# Fitting an antibody to a Pseudomonas STAS domain

A lone tyrosine sits on a loop of this STAS domain-containing protein from Pseudomonas, the only aromatic residue in the site. Beside it run helices bearing leucines, serines and several longer polar side chains.

The target sequence: MSEIHSREEAGRFIAAVQGELNIYSAAQLKDELLAVLGGHQQLDIDLGGVEDFDSSGVQILLMLKREAQRQGRSLTFTQHAPSVREVLDLLNLVAELGDPLVIPLDAAGDRP

The starting antibody Fv: VH: QVQLQQSGAELVKPGASVKLSCKASGYDFKYDFMNWVRQRPEQGLEWIGWILPYTGVAQYNEKFKGKATLTTDTSSSTAYMQLSRLTSEDSAVYFCAREEFLLYLSYWGQGTLVTVSA VL: DIVMTQSPATLSVTPGDRVSLSCRASQSIRINLHWYQQKSHESPRLLIKYASTLASGIPSRFSGSGSGSDFTLSINSVEPEDVGVYYCQNMKLLTSTFGAGTKLELK

Computed backbone of the complex, before any changes:
Amino acid sequence: MSEIHSREEAGRFIAAVQGELNIYSAAQLKDELLAVLGGHQQLDIDLGGVEDFDSSGVQILLMLKREAQRQGRSLTFTQHAPSVREVLDLLNLVAELGDPLVIPLDAAGDRP
Amino acid sequence: QVQLQQSGAELVKPGASVKLSCKASGYDFKYDFMNWVRQRPEQGLEWIGWILPYTGVAQYNEKFKGKATLTTDTSSSTAYMQLSRLTSEDSAVYFCAREEFLLYLSYWGQGTLVTVSA
Amino acid sequence: DIVMTQSPATLSVTPGDRVSLSCRASQSIRINLHWYQQKSHESPRLLIKYASTLASGIPSRFSGSGSGSDFTLSINSVEPEDVGVYYCQNMKLLTSTFGAGTKLELK
Repeated sequence: MSEIHSREEAGRFIAAVQGELNIYSAAQLKDELLAVLGGHQQLDIDLGGVEDFDSSGVQILLMLKREAQRQGRSLTFTQHAPSVREVLDLLNLVAELGDPLVIPLDAAGDRP
Repeated sequence: QVQLQQSGAELVKPGASVKLSCKASGYDFKYDFMNWVRQRPEQGLEWIGWILPYTGVAQYNEKFKGKATLTTDTSSSTAYMQLSRLTSEDSAVYFCAREEFLLYLSYWGQGTLVTVSA
Repeated sequence: DIVMTQSPATLSVTPGDRVSLSCRASQSIRINLHWYQQKSHESPRLLIKYASTLASGIPSRFSGSGSGSDFTLSINSVEPEDVGVYYCQNMKLLTSTFGAGTKLELK
């Protein structure tokens, strides 16, 4: 079971994902998150409530990032639950999809 | 129209290495996982692993760690698999297959026959 | 590791028959089960995704059912071009497992 709960804080629009972000929820969550992205120039996606996450979830996050870049929109993933962090670490995707608040300074400072 | 065009048949000696290619067209190559599957003569399908071209990160079936190495060249939309230290047990058809959004292999290449013979 | 068991190993049929092919997982995989067809000397083709959703371009005589650990591929009226081997697959983040296949042949 998966839900998206939207809120606004300090002028930022936030979509919080609760529950599964995996093969069973992927098609519905893809459509819902794309709709939210299309309605806002700036969007934070809060992953703190994600209880189960797999490669379908990764593909959704990558697709959202690509679409935001194509449309010139601001998209940030935040508050990564342990389930999300484990998968991103295993797939070496922290630099691309990780929480900006926990990205090591050394990794960010070493970029060319 | 999605197409995966694989390189031609290989005849090699035991102990050698080969590098197989899979050229993709008709979709955005770097954002979908590319899978590789082995089929030995008169046997079923065995998953080798996948690679995500966007990052170059690959995952392997434990059986193929040390045997297979997956890479990509995003500028040419081509995935590669190198098979090392070949033996007769590696003689097979090797398929590349696109993993579309939802964890299934929606499009397959035509396969590359590798024959390892003394 | 999940083991996918297909039965029967071979199924001989007459055109027009309704047939069912079985795939059983060693543990629950919910609906994370896909079916492929491989004709002689061809690459596999996706038939059914997520246990029951027909893939694009696949004839409606094919259908899939099941959830959990027991799955069925059905062909409601077999045609001669349906001869081939049918594989079920469970795919997870770090692993993918195919069944051994069911060969469908004409009598």

Antibody residues carry H: for the heavy chain or L: for the light chain, and target residues have no prefix. Numbering is sequential along each chain. All structures and outcomes here are computed predictions, and none was measured.

At the start, the light chain's first loop covered that tyrosine, Tyr24, while the heavy chain stretched across Gln59 to Leu91 and Leu93. Each step mutated the working design, the best so far, and was compared with it.

## The edges of the site

The first step put valine in place of H:Leu52 and phenylalanine in place of H:Tyr54, and predicted affinity decreased sharply. The original pair had rested against Leu62, with H:Leu52 also reaching Leu93 and H:Tyr54 reaching Glu96. The variant could not be placed reliably on the target, so the cost of the shorter side chain could not be separated from that of the missing hydroxyl.

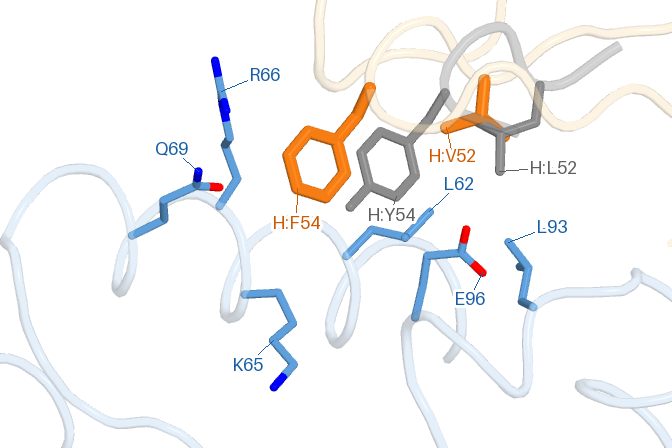
Valine at H:52 and phenylalanine at H:54 near Leu62, Leu93 and Glu96, with old side chains gray, new ones orange and target residues blue. Each close-up shows one of several predicted models, with close polar atoms joined by dashes; the description keeps to bonds found in a majority of the models.

Leucine in place of L:Tyr50 was predicted to strengthen binding and entered the working design. Both side chains lay against Ile23, a nonpolar partner that a compact leucine may suit better. Contacts also shifted farther away, including a new hydrogen bond from H:Asp32 to Gln59, so the benefit need not have been local.

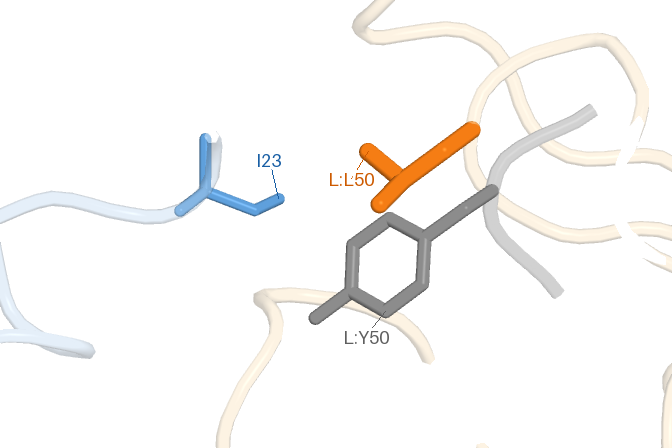
Leucine in place of L:Tyr50, beside Ile23.

## The heavy chain along the helices

Tyrosine in place of H:Phe33, together with threonine in place of H:Glu100, ranked far lower. The phenylalanine had nestled against Ser55, Gln59 and Leu91, while the glutamate only grazed Gln59. An added hydroxyl may have been hard to accommodate there, but the variant's binding mode was too uncertain to implicate either mutation.

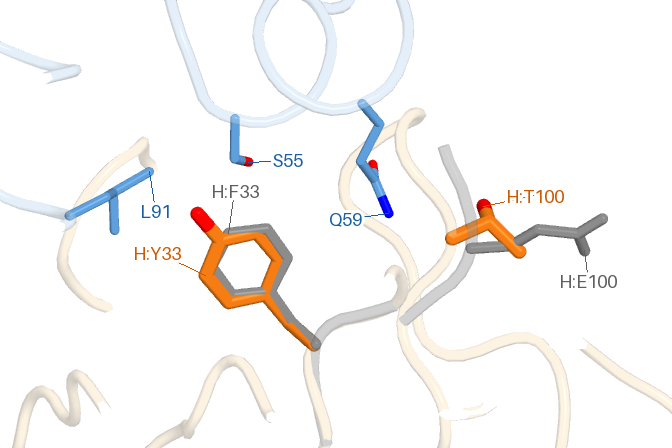
Tyrosine at H:33 and threonine at H:100, with the variant laid onto the earlier design's pose near Ser55, Gln59 and Leu91.

Arginine in place of H:Thr55 left predicted affinity essentially unchanged and was not kept. Threonine had hydrogen-bonded to the backbone of Leu91 and touched Asn92 and Leu93; arginine retained only Leu93. A salt bridge gained between H:Asp28 and Arg66 may have offset the loss.

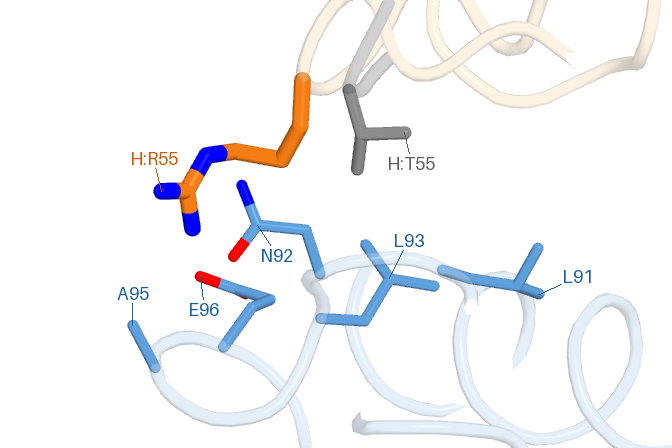
Arginine in place of H:Thr55, near Leu91, Asn92 and Leu93.

With asparagine in place of H:Phe101 and glutamine in place of H:Leu103, the predicted effect was about neutral, and the working design stood. Asparagine kept the backbone hydrogen bond to Ser56 but gave up the ring's packing against Lys30, Gln59 and Ile60. Glutamine stayed against Ile23 and added hydrogen bonds to Asp54, Ser55 and Ser56, so polar gains at one position plausibly balanced lost packing at the other.

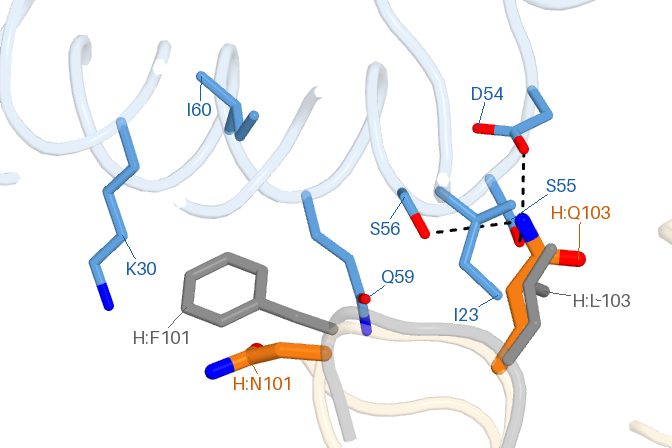
Asparagine at H:101 and glutamine at H:103, with Ile23, Lys30, Asp54, Ser55, Ser56, Gln59 and Ile60.

Glutamine in place of H:Tyr31 ranked about level and was also set aside. It met Leu62 and Arg66 just as tyrosine had, and the H:Asp28 salt bridge to Arg66 appeared again. This position seemed not to need a ring.

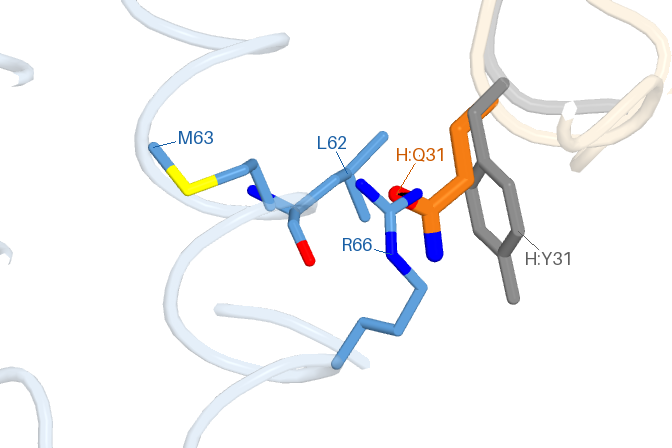
Glutamine in place of H:Tyr31, beside Leu62 and Arg66.

## Around Tyr24 and the leucine patch

Predicted affinity decreased with serine in place of H:Thr55 and tyrosine in place of L:Arg30. Serine only brushed Leu91, Asn92 and Leu93, without threonine's hydrogen bond. The new tyrosine still lay against Tyr24 but could not replace arginine's salt bridge to Glu20, and the backbone of L:Ile29 lost its hydrogen bond to Tyr24. Either mutation could have been responsible, although arginine at H:55 had shed the same threonine hydrogen bond without a net penalty.

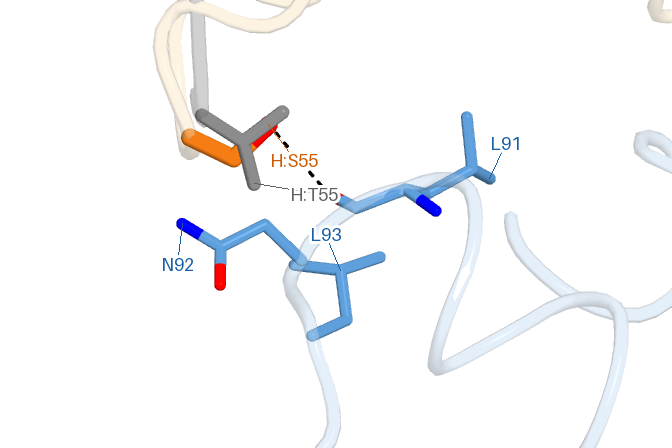
Serine in place of H:Thr55, near Leu91, Asn92 and Leu93.

Tyrosine in place of L:Asn32 had a negative predicted effect. The ring touched Ile23 as well as asparagine's partner, Tyr24, but the hydrogen bonds from L:Ile29 to Tyr24 and from H:Asp32 to Gln59 disappeared. The extra bulk may have nudged the antibody out of its earlier fit.

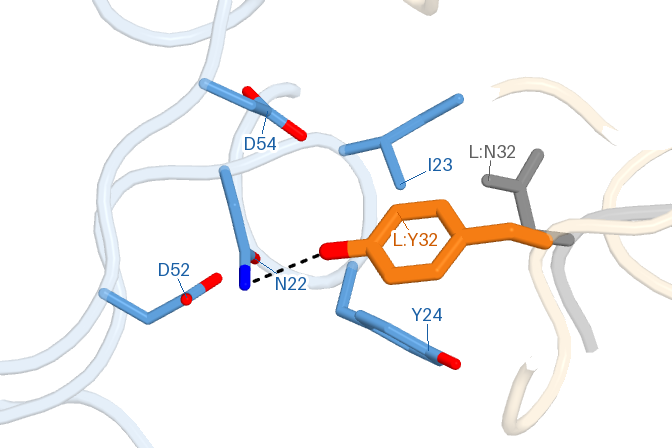
Tyrosine in place of L:Asn32, near Ile23 and Tyr24.

Phenylalanine in place of L:Leu93 increased predicted affinity and was carried forward. It kept leucine's contacts with Ser55, Val87 and Leu90 and extended to Leu91. The broader side chain probably covered this mostly hydrophobic patch more completely, shielding it from water.

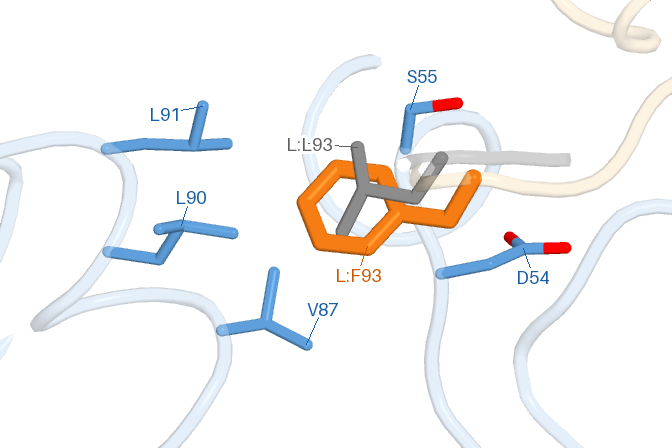
Phenylalanine in place of L:Leu93, with Ser55, Val87, Leu90 and Leu91.

## Gln59 and the surfaces on either side

Asparagine in place of H:Phe101, this time alone, was predicted to weaken binding. The backbone hydrogen bond to Ser56 and the contact with Gln59 survived, but packing against Lys30 and Ile60 went, as did the bond from H:Asp32 to Gln59. This supported the idea that glutamine at H:103 had compensated earlier, though the working design had changed in between.

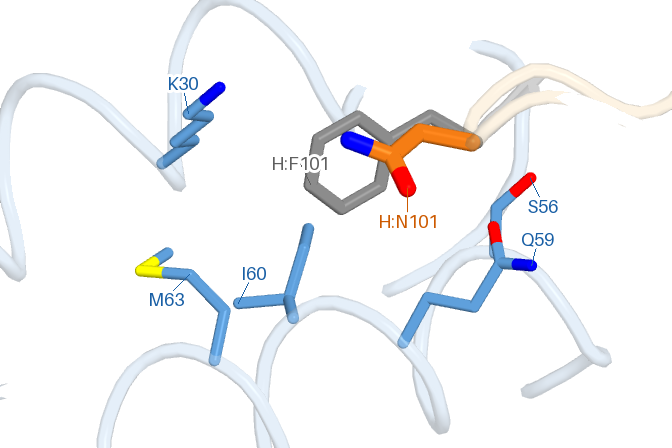
Asparagine in place of H:Phe101, near Lys30, Ser56, Gln59 and Ile60.

Tyrosine in place of L:Leu50, combined with asparagine in place of L:Phe93, had a strongly negative predicted effect. The restored tyrosine still touched Ile23, but asparagine made no consistent contact with the target. Uncovering Val87, Leu90 and Leu91 was a likely cost, on top of undoing the earlier gain at L:50.

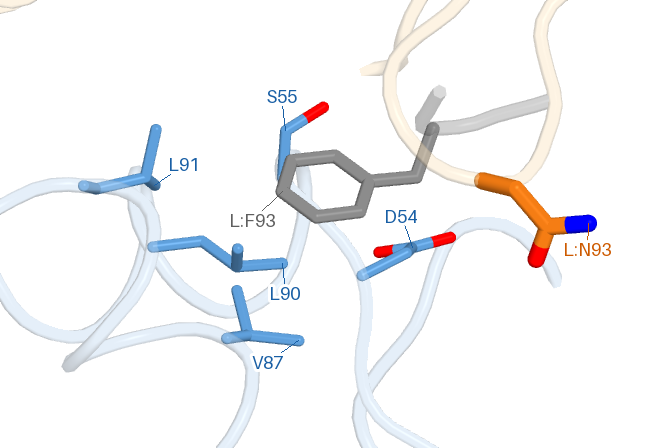
Asparagine in place of L:Phe93, near Val87, Leu90 and Leu91.

Isoleucine in place of H:Tyr54 and tyrosine in place of H:Phe101 ranked higher, and both joined the working design. Isoleucine stayed against Glu96 without the old hydrogen bond, and H:Leu52 picked up the Leu93 contact that it dropped. H:Tyr101 kept Lys30, Gln59 and the backbone bond to Ser56, reaching Ala26 where phenylalanine had touched Ile60. These modest exchanges did not reveal which mutation helped.

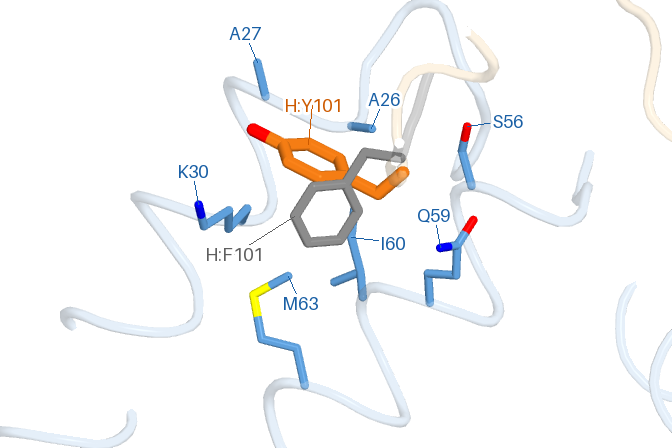
Tyrosine in place of H:Phe101, with Ala26, Lys30, Ser56, Gln59 and Ile60.

Predicted affinity increased with tryptophan in place of H:Asp32 and glutamine in place of H:Glu99, and the pair was retained. Both old residues had hydrogen-bonded to Gln59, the glutamate through a backbone interaction. Tryptophan instead lay across Gln59 and Met63, the backbone of H:Tyr31 bonded to Gln59, and the new glutamine merely skimmed Ser55. Burying methionine under a broad ring was a plausible benefit, but removing negative charge could also have mattered, and neither mutation was tried alone.

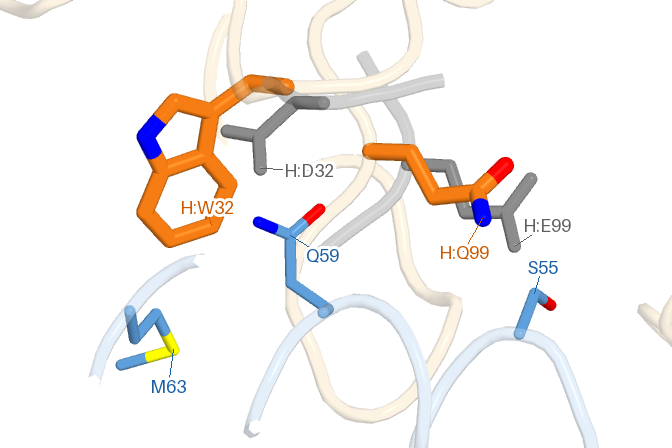
Tryptophan at H:32 and glutamine at H:99, near Ser55, Gln59 and Met63.

Glutamine in place of H:Tyr101, with tryptophan in place of L:Phe93, was predicted to weaken binding greatly. In the working design, the tyrosine now spanned Ala26, Ala27, Lys30, Gln59, Ile60 and Met63; glutamine kept only Gln59 and the backbone bond to Ser56. Tryptophan preserved phenylalanine's contacts and added Asp54. The lost packing at H:101 looked the likelier cause, though tryptophan may also have been too bulky.

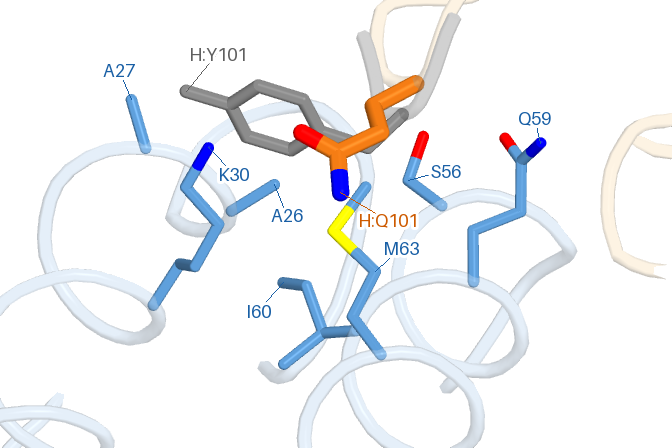
Glutamine in place of H:Tyr101, with Ala26, Ala27, Lys30, Gln59, Ile60 and Met63.

Lysine in place of H:Tyr101 ranked far lower. It too held only Gln59 and the backbone bond to Ser56, while H:Trp32 came away from Gln59 and Met63 and H:Tyr31 lost its hydrogen bond. A flexible, positively charged chain near Lys30 was probably a poor substitute for a flat ring that may also have steadied the neighboring loop.

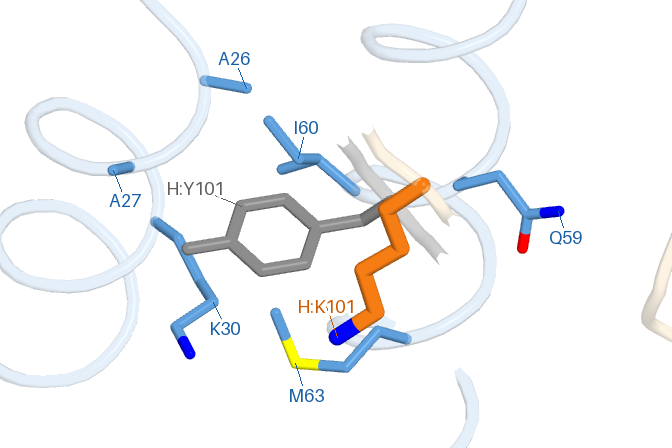
Lysine in place of H:Tyr101, near Ala26, Lys30, Gln59, Ile60 and Met63.

Phenylalanine in place of H:Leu103 and arginine in place of L:Leu94 decreased predicted affinity. The ring added Asp54 to leucine's contacts with Ile23, Ser55 and Ser56, but H:Tyr101 lost touch with Ile60. Arginine, like the leucine before it, hardly reached Leu90. Crowding at H:103 was one possible explanation, though the charge at L:94 was never tested separately.

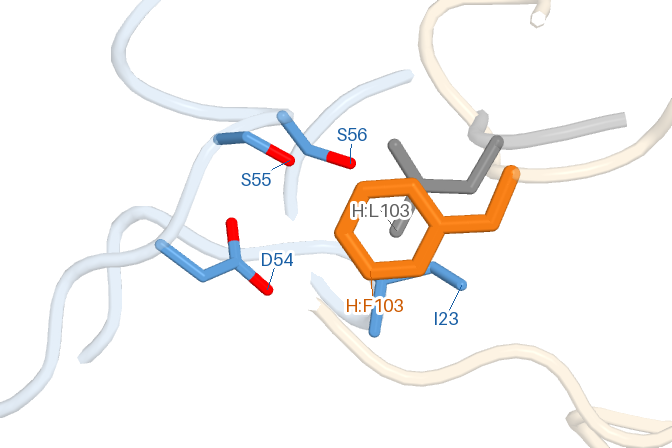
Phenylalanine in place of H:Leu103, with Ile23, Asp54, Ser55 and Ser56.

## The interface as a whole

The best design overall carried H:Trp32, H:Ile54, H:Gln99, H:Tyr101, L:Leu50 and L:Phe93. It ranked far higher than the start, and its interface was predicted with confidence.

Its sequence: VH: QVQLQQSGAELVKPGASVKLSCKASGYDFKYWFMNWVRQRPEQGLEWIGWILPITGVAQYNEKFKGKATLTTDTSSSTAYMQLSRLTSEDSAVYFCARQEYLLYLSYWGQGTLVTVSA VL: DIVMTQSPATLSVTPGDRVSLSCRASQSIRINLHWYQQKSHESPRLLIKLASTLASGIPSRFSGSGSGSDFTLSINSVEPEDVGVYYCQNMKFLTSTFGAGTKLELK

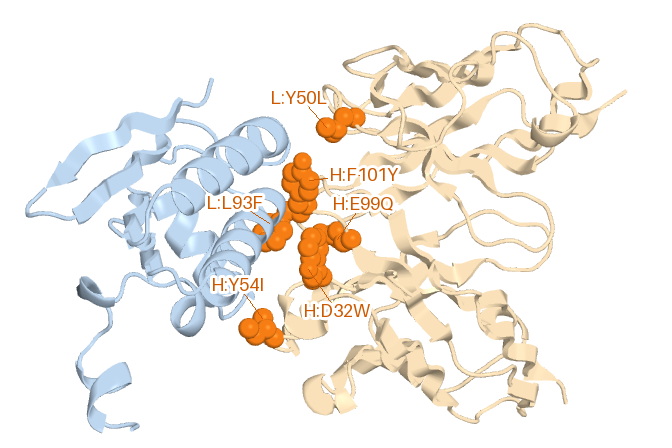
The whole final complex, with the target pale blue, the antibody pale orange and side chains that differ from the start as orange spheres.

For this target, the predictions favor an aromatic ring at H:101, lying between Ala26, Lys30 and the helix bearing Gln59, and phenylalanine at L:93 over Val87, Leu90 and Leu91. They prefer leucine to tyrosine at L:50 against Ile23. They also favor H:Trp32 over Met63 when paired with H:Gln99, and H:Ile54 when paired with H:Tyr101. H:31 and H:55 appear more forgiving, and H:103 may accept a hydrogen-bonding side chain near Asp54, Ser55 and Ser56.

The predictions argue against trading the rings at H:101 and L:93 for polar or charged side chains without compensation, and against a bulky tyrosine at L:32 beside Tyr24. On the weaker evidence of paired mutations, they favor leaving H:Phe33, H:Leu52 and L:Arg30 alone and keeping a ring out of H:103.